Interviewer: The target is an EVE domain-containing protein from Thermotogae.

Target sequence: MRIAKSRSWEAFRTGREHGVWGCNRKRYGNWKPGERLVFFIENNGVAICEITGEQFESDEIIWEDNLFPNRIKFSCSNVLEGKSGAELQASIKKILREGYGPTYGTLILFGTEIPEELEKKIEELI

Starting minibinder sequence: GELELAFEPRIVIVDGRVRVLLIPKDGKGPPVPLSRYEIEQALDDLREAQEALRAGEVTLESPAARRSTLASIARMMAVFREALEADDRQ

Structure prediction before any mutation:
């Protein structure tokens, strides 16, 4: 399981429409097709997704503000917004704080695989 | 967490853009450049960690560990805010 973060619903929806997510670093080098990908979208969204391809580079302009040339393919089975999205995001963050620590955001920043014991707890919620 | 304990941040300019370079303290691995988007994301995450520790939502092994972690978070956040301010001046 990997966790990604979008600071914008617009950026997430645009990426989802193209079936790709992106960043400015080679973050996705050990991400594998079939892995669970969970998005935190702003403070009120959760997307339940799957990685569908290995890391690749692209010059295709997708997002207005940044190229994000390092790409990963994904597809989503569920996207939660509003109150239910906010509640699920908070519950997952609580699991991460309690099991990993207050700086669990490093798992997201570096694209690190979620520890198996925490992955199991998160899978029970989603 | 790993960010504030494992890395020394440095403000750099790459291709006319302000970035933060995360330098591994143990010397293992390459420096990691953070873009403005990544600095903003990391800053949000550091704020959440700071708030959780201050509120007692997370307990560390000792008061000394809590003080040290809060100090490291504060230092990292200060560098990231400075980088964003410097980028705003470009």
């Amino acid at each position: 399981m990997r966790i990604a973060k979008s600071r914008s619903w617009e950026a997430f929806r645009t990426g989802r429409e193209h079936g790709v997510w992106g960043c400015n670093r080679k973050r996705y080098g050990n991400w594998k097709p079939g892995e669970r990908l969970v998005f935190f979208i702003e403070n009120n969204g959760v997307a339940i997704c799957e990685i569908t391809g290995e890391q690749f580079e692209s010059d295709e302009i997708i997002w207005e503000d940044n190229l994000f040339p390092n790409r990963i393919k994904f597809s989503c089975s569920n996207v939660l917004e509003g109150k239910s999205g906010a509640e699920l995001q908070a519950s997952i963050k609580k699991i991460l704080r309690e099991g990993y620590g207050p700086t669990y955001g490093t798992l997201i920043l570096f694209g690190t695989e979620i520890p198996e014991e925490l992955e199991k707890k998160i899978e029970e919620l989603i | 967490g790993e960010l504030e304990l494992a890395f020394e941040p440095r403000i750099v300019i790459v291709d006319g853009r302000v970035r933060v370079l995360l330098i591994p303290k143990d010397g293992k691995g390459p420096p990691v450049p953070l873009s403005r988007y990544e600095i903003e994301q990391a800053l949000d995450d550091l704020r959440e960690a700071q708030e959780a520790l201050r509120a007692g939502e997370v307990t560390l092994e000792s008061p000394a560990a809590r003080r040290s972690t809060l100090a490291s978070i504060a230092r990292m956040m200060a560098v990231f805010r400075e980088a964003l301010e410097a980028d705003d001046r470009q």

All structures and binding effects here are computed predictions, not measurements.

The first round is E2M, replacing a binder loop glutamate that only brushes target Y100, T103 and T106. What happens?

Designer: Predicted binding is essentially unchanged, so the starting design remains the baseline. Methionine grazes target T103 and T106, while binder L3, L22 and S35 lose some packing. Neither side chain seems to contribute much in this setting.

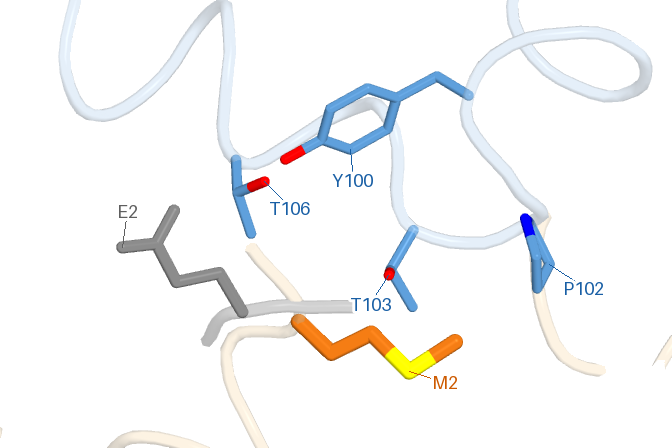
E2M is shown with the old side chain in gray, the new one in orange, and target Y100, P102, T103 and T106 in blue. Here and below, any dashes link polar atoms that lie close in one sampled model; the discussion ignores those that don't recur across predictions.

Interviewer: Binder F7, on the first strand, rests against target F110. What does F7L do?

Designer: It is predicted to impair binding. No reliable pose emerges, but leucine may lack the reach and flat surface that let one aromatic ring meet another.

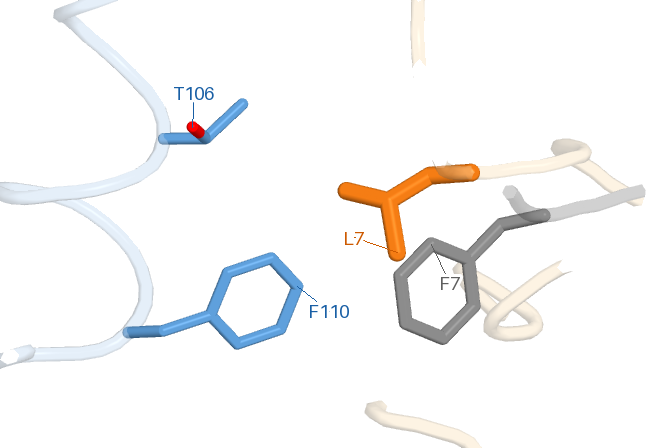
F7L is shown with target T106 and F110.

Interviewer: And V58M, in a binder loop that touches target R97 and P102?

Designer: That replacement is predicted to diminish binding. Its contacts are uncertain, though a long methionine may fit poorly where compact valine sits against the proline.

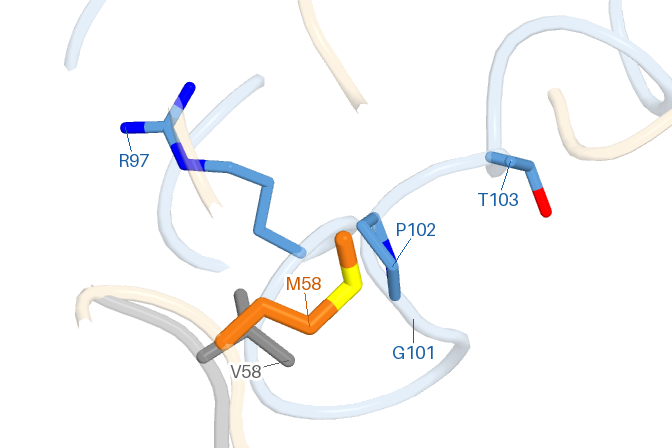
V58M is laid onto the baseline pose beside target R97, P102 and T103.

Interviewer: Binder L22, on the second strand, also contacts target F110. How does L22N fare?

Designer: It is predicted to impair binding severely, and the complex cannot be modelled with confidence. A polar amide probably makes a poor substitute for leucine against a hydrophobic ring.

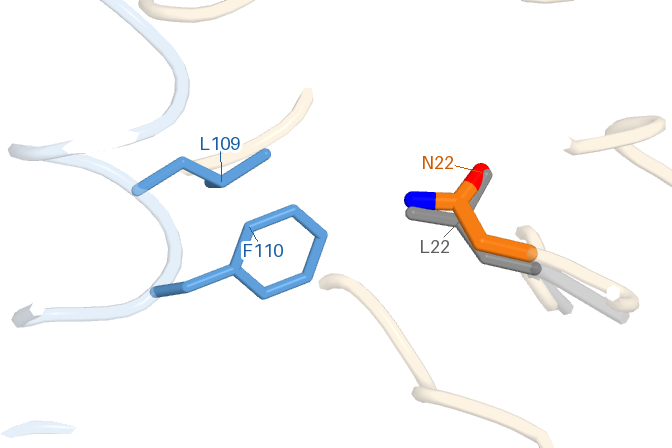
L22N is overlaid on the baseline pose near target L109 and F110.

Interviewer: On the binder's first helix, E48 forms a salt bridge with target K93 and a hydrogen bond with target Y104. What about E48K?

Designer: The charge reversal is predicted to diminish binding. There is no dependable structure, but lysine would presumably forfeit the bridge and repel target K93.

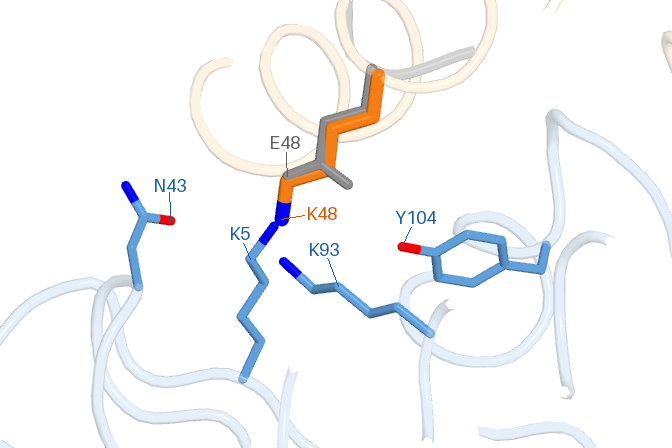
E48K is placed on the baseline pose with target K5, N43, K93 and Y104.

Interviewer: Y37 on that helix lies against target R7 and F68 and hydrogen-bonds to the arginine's backbone. What follows from Y37H?

Designer: Histidine is predicted to impair binding. Its placement is unresolved, but the smaller ring probably cannot match tyrosine's packing or the reach of its hydroxyl.

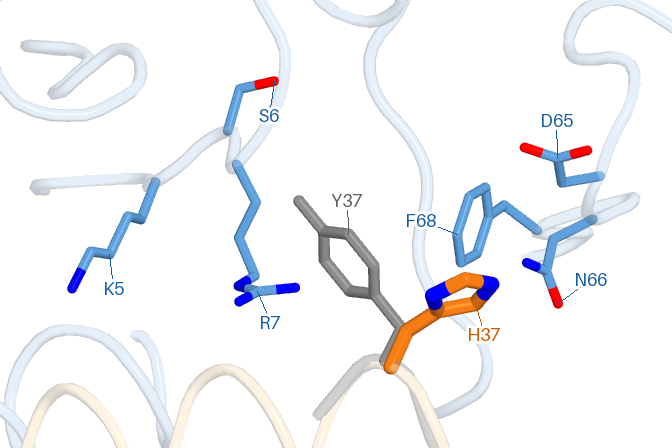
Y37H is laid onto the baseline pose among target R7, D65, N66 and F68.

Interviewer: Further along the helix, binder A52 just grazes target R97. What does A52K do?

Designer: It is predicted to diminish binding sharply. Without a trustworthy pose, I can only infer that a long, positive side chain crowds or repels the arginine.

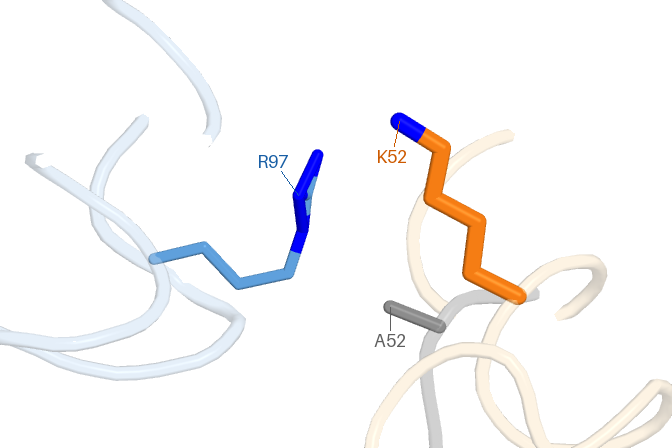
A52K is shown beside target R97.

Interviewer: Binder E40, also in that helix, leans on target R7 and forms a salt bridge with it. And E40K?

Designer: This is predicted to impair binding, so the baseline is still the starting design. The geometry is uncertain, but placing a positive charge beside the arginine is a likely cause.

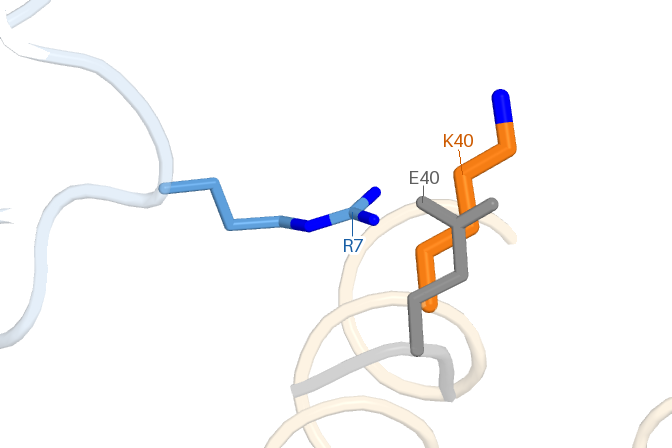
E40K is shown with target R7.

Interviewer: In the binder's N-terminal loop, E4 makes only glancing contact with target T103. What happens with E4I?

Designer: It is predicted to boost binding greatly and becomes the baseline. Isoleucine settles against target T106. A branched hydrocarbon probably suits the threonine's methyl group and its hydrophobic surroundings better than a carboxylate, which prefers water.

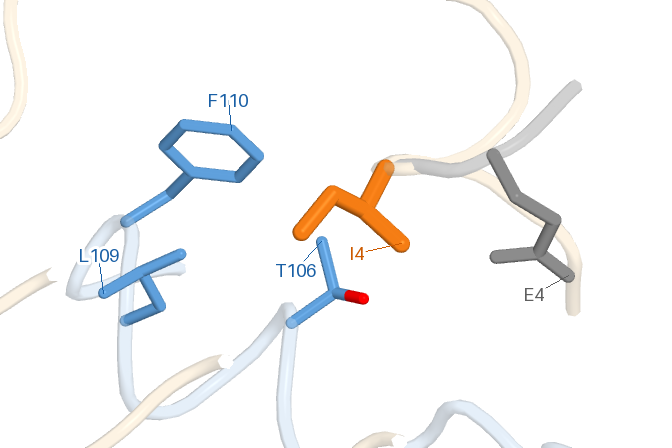
E4I is shown with the old binder laid onto the new pose, near target T106, L109 and F110.

Interviewer: Back on the helix, binder D45 forms a salt bridge with target K5 and touches target G105. How does D45Y compare?

Designer: It is predicted to diminish binding. Tyrosine keeps the contact with target G105 and reaches target I108, but the bridge disappears. The added packing apparently does not repay that loss.

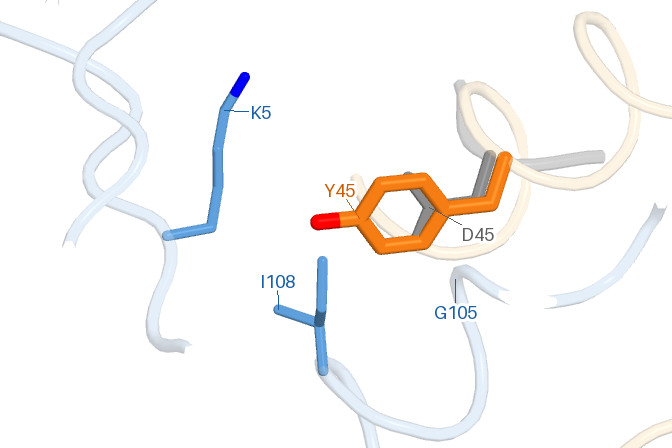
D45Y is shown with target K5, G105 and I108.

Interviewer: Binder E48 still pairs with target K93, packing against it too, and hydrogen-bonds to target Y104. What about E48R?

Designer: Arginine is predicted to impair binding severely, with no convincing pose. Both positive replacements fare poorly here, which suggests that the negative charge facing target K93 matters.

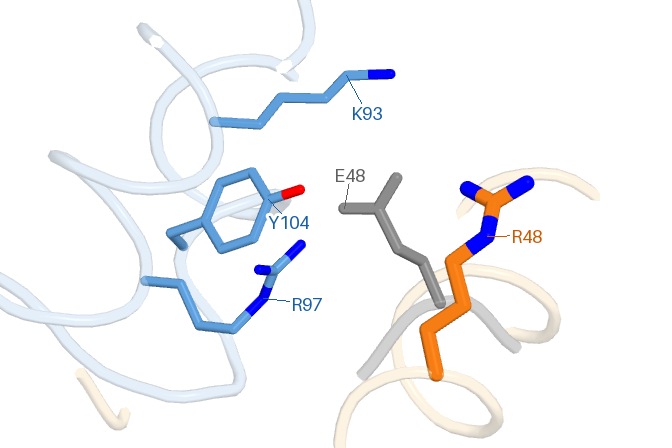
E48R is shown among target K93, R97 and Y104.

Interviewer: Binder S35, in the loop before the helix, hydrogen-bonds to target N24. What does S35D bring?

Designer: It is predicted to improve binding and joins E4I in the baseline. Aspartate keeps the bond to target N24. Elsewhere, binder I4 gains a backbone hydrogen bond to target T106, while binder Y37 gains a hydrogen bond to target D65 and packing against target N66. Aspartate may steady the start of the helix or complement the positive target R25 and R27 nearby.

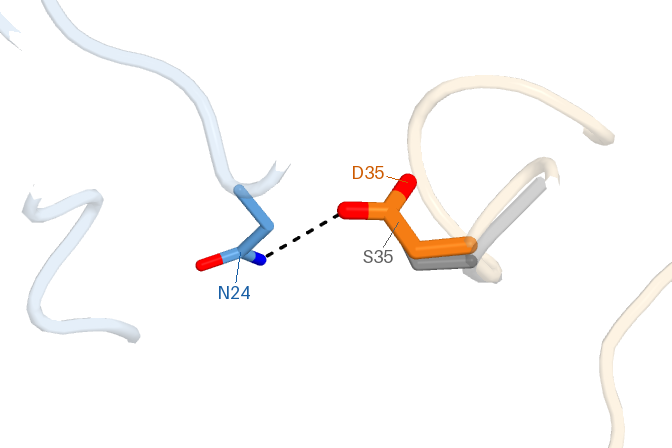
S35D is shown beside target N24.

Interviewer: In the helix, binder E38 forms salt bridges with target R25 and R27 and rests against target R25 and L109. What about E38D?

Designer: Predicted binding holds about level, and the baseline keeps glutamate. Aspartate retains both bridges and the contact with target L109, so charge seems more important than length.

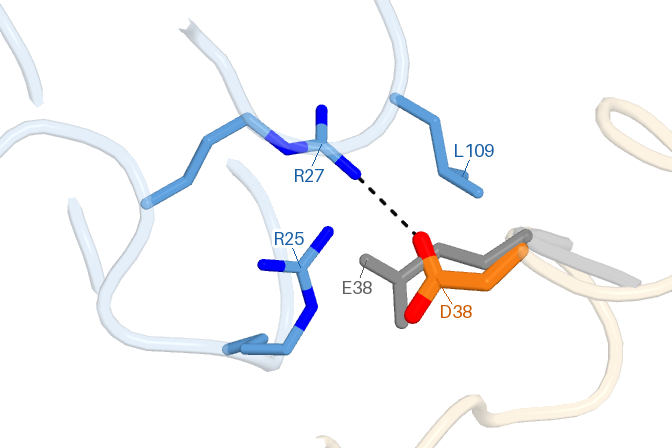
E38D is shown with target R25, R27 and L109.

Interviewer: And E38W, replacing that same arginine-paired glutamate?

Designer: Tryptophan is predicted to diminish binding. It spreads over target C23, R25, R27 and L109 and hydrogen-bonds to target N24, but loses the salt bridges. Binder V32, L34 and Y37 also lose interactions with target R25, L109 and D65, respectively. The missing charge and the bulk probably both contribute.

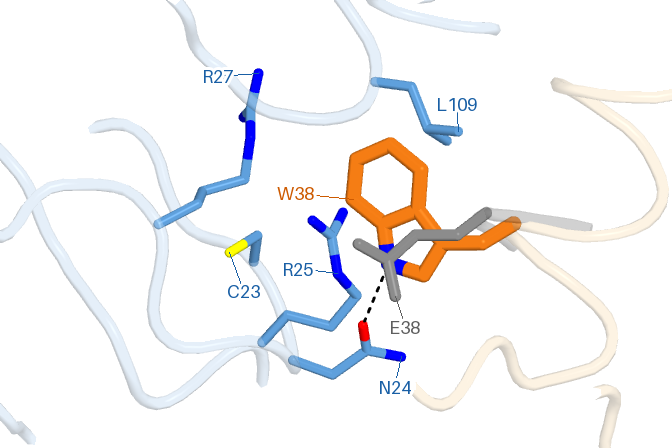
E38W is shown among target C23, N24, R25, R27 and L109.

Interviewer: A helical turn later, binder Q41 lies against target K5. What does Q41I do?

Designer: It makes little predicted difference to binding and is not kept. Isoleucine contacts target R7 instead, and binder E40 gains packing there, while binder L3 loses its contact with target F110. These shifts may roughly cancel.

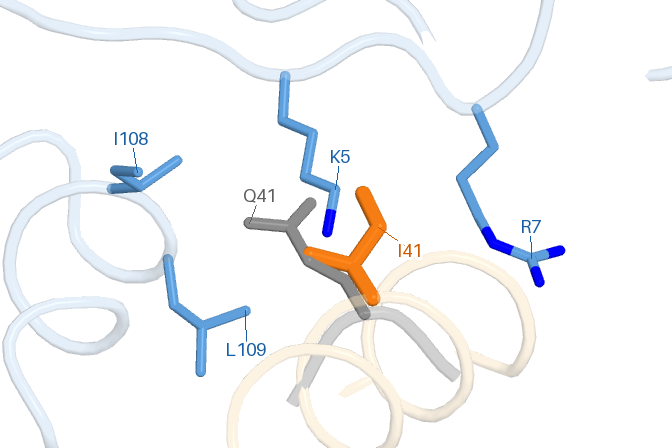
Q41I is shown with target K5, R7, I108 and L109.

Interviewer: In the baseline, L3 in the binder's N-terminal loop sits against target T106 and F110. How does L3N fare?

Designer: It is predicted to boost binding and is carried forward. Asparagine hydrogen-bonds to target T103. Binder E2 gains a backbone hydrogen bond to target Y100 and packing against target F110 and T112. Binder I4 loses a contact with target T103, and binder E40 loses its bridge to target R7. The loop seems to settle differently, with gains that outweigh those losses.

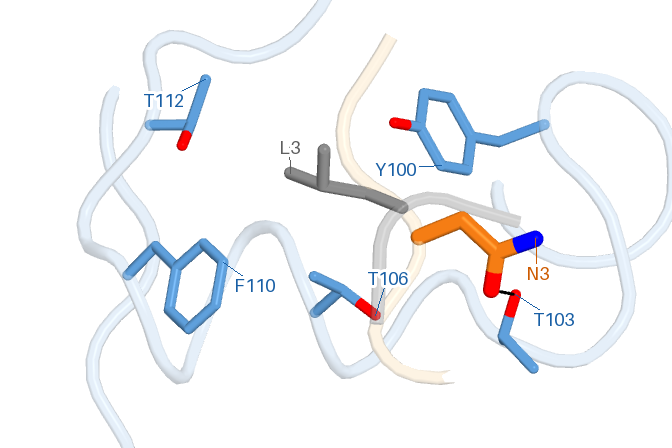
L3N is shown with target Y100, T103, T106, F110 and T112.

Interviewer: Which design ranks best overall?

Designer: L3N+E4I+S35D, which is predicted to improve binding greatly over the start and has a confidently modelled interface.

Its sequence is: GENILAFEPRIVIVDGRVRVLLIPKDGKGPPVPLDRYEIEQALDDLREAQEALRAGEVTLESPAARRSTLASIARMMAVFREALEADDRQ

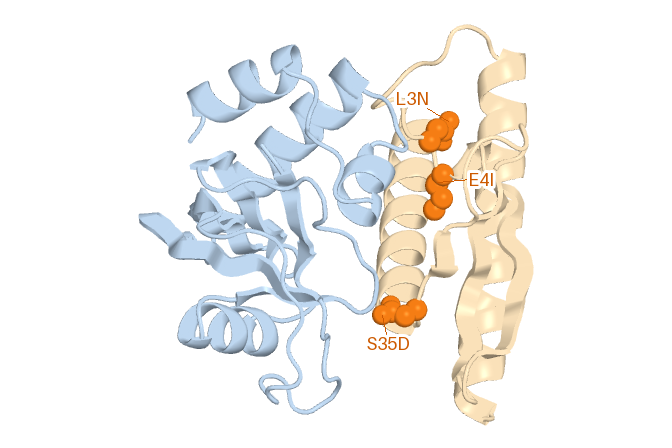
The whole final complex is shown with the target in pale blue, the binder in pale orange, and the side chains of L3N+E4I+S35D as orange spheres.

Interviewer: What does this target want from a binder?

Designer: The predictions favor acidic side chains facing its positive residues: binder E38 or D38 against target R25 and R27, binder D45 against target K5, and binder E48 against target K93. They also favor hydrophobic cover for target F110 from binder F7 and L22, a tyrosine at binder position 37, and compact residues at binder positions 52 and 58, near target R97 and P102.

In the binder's loops, the preferred combination is asparagine at 3 bonding to target T103, isoleucine at 4 beside target T106, and aspartate at 35 bonding to target N24. Binder positions 2 and 41 tolerate the one replacement each receives, although E2M comes before E2 gains its new contacts.

On the binder, the predictions argue against positive charge at 40, 48 or 52, a polar residue at 22, smaller substitutes for the aromatics at 7 and 37, and trading the salt bridges at 38 or 45 for aromatic bulk.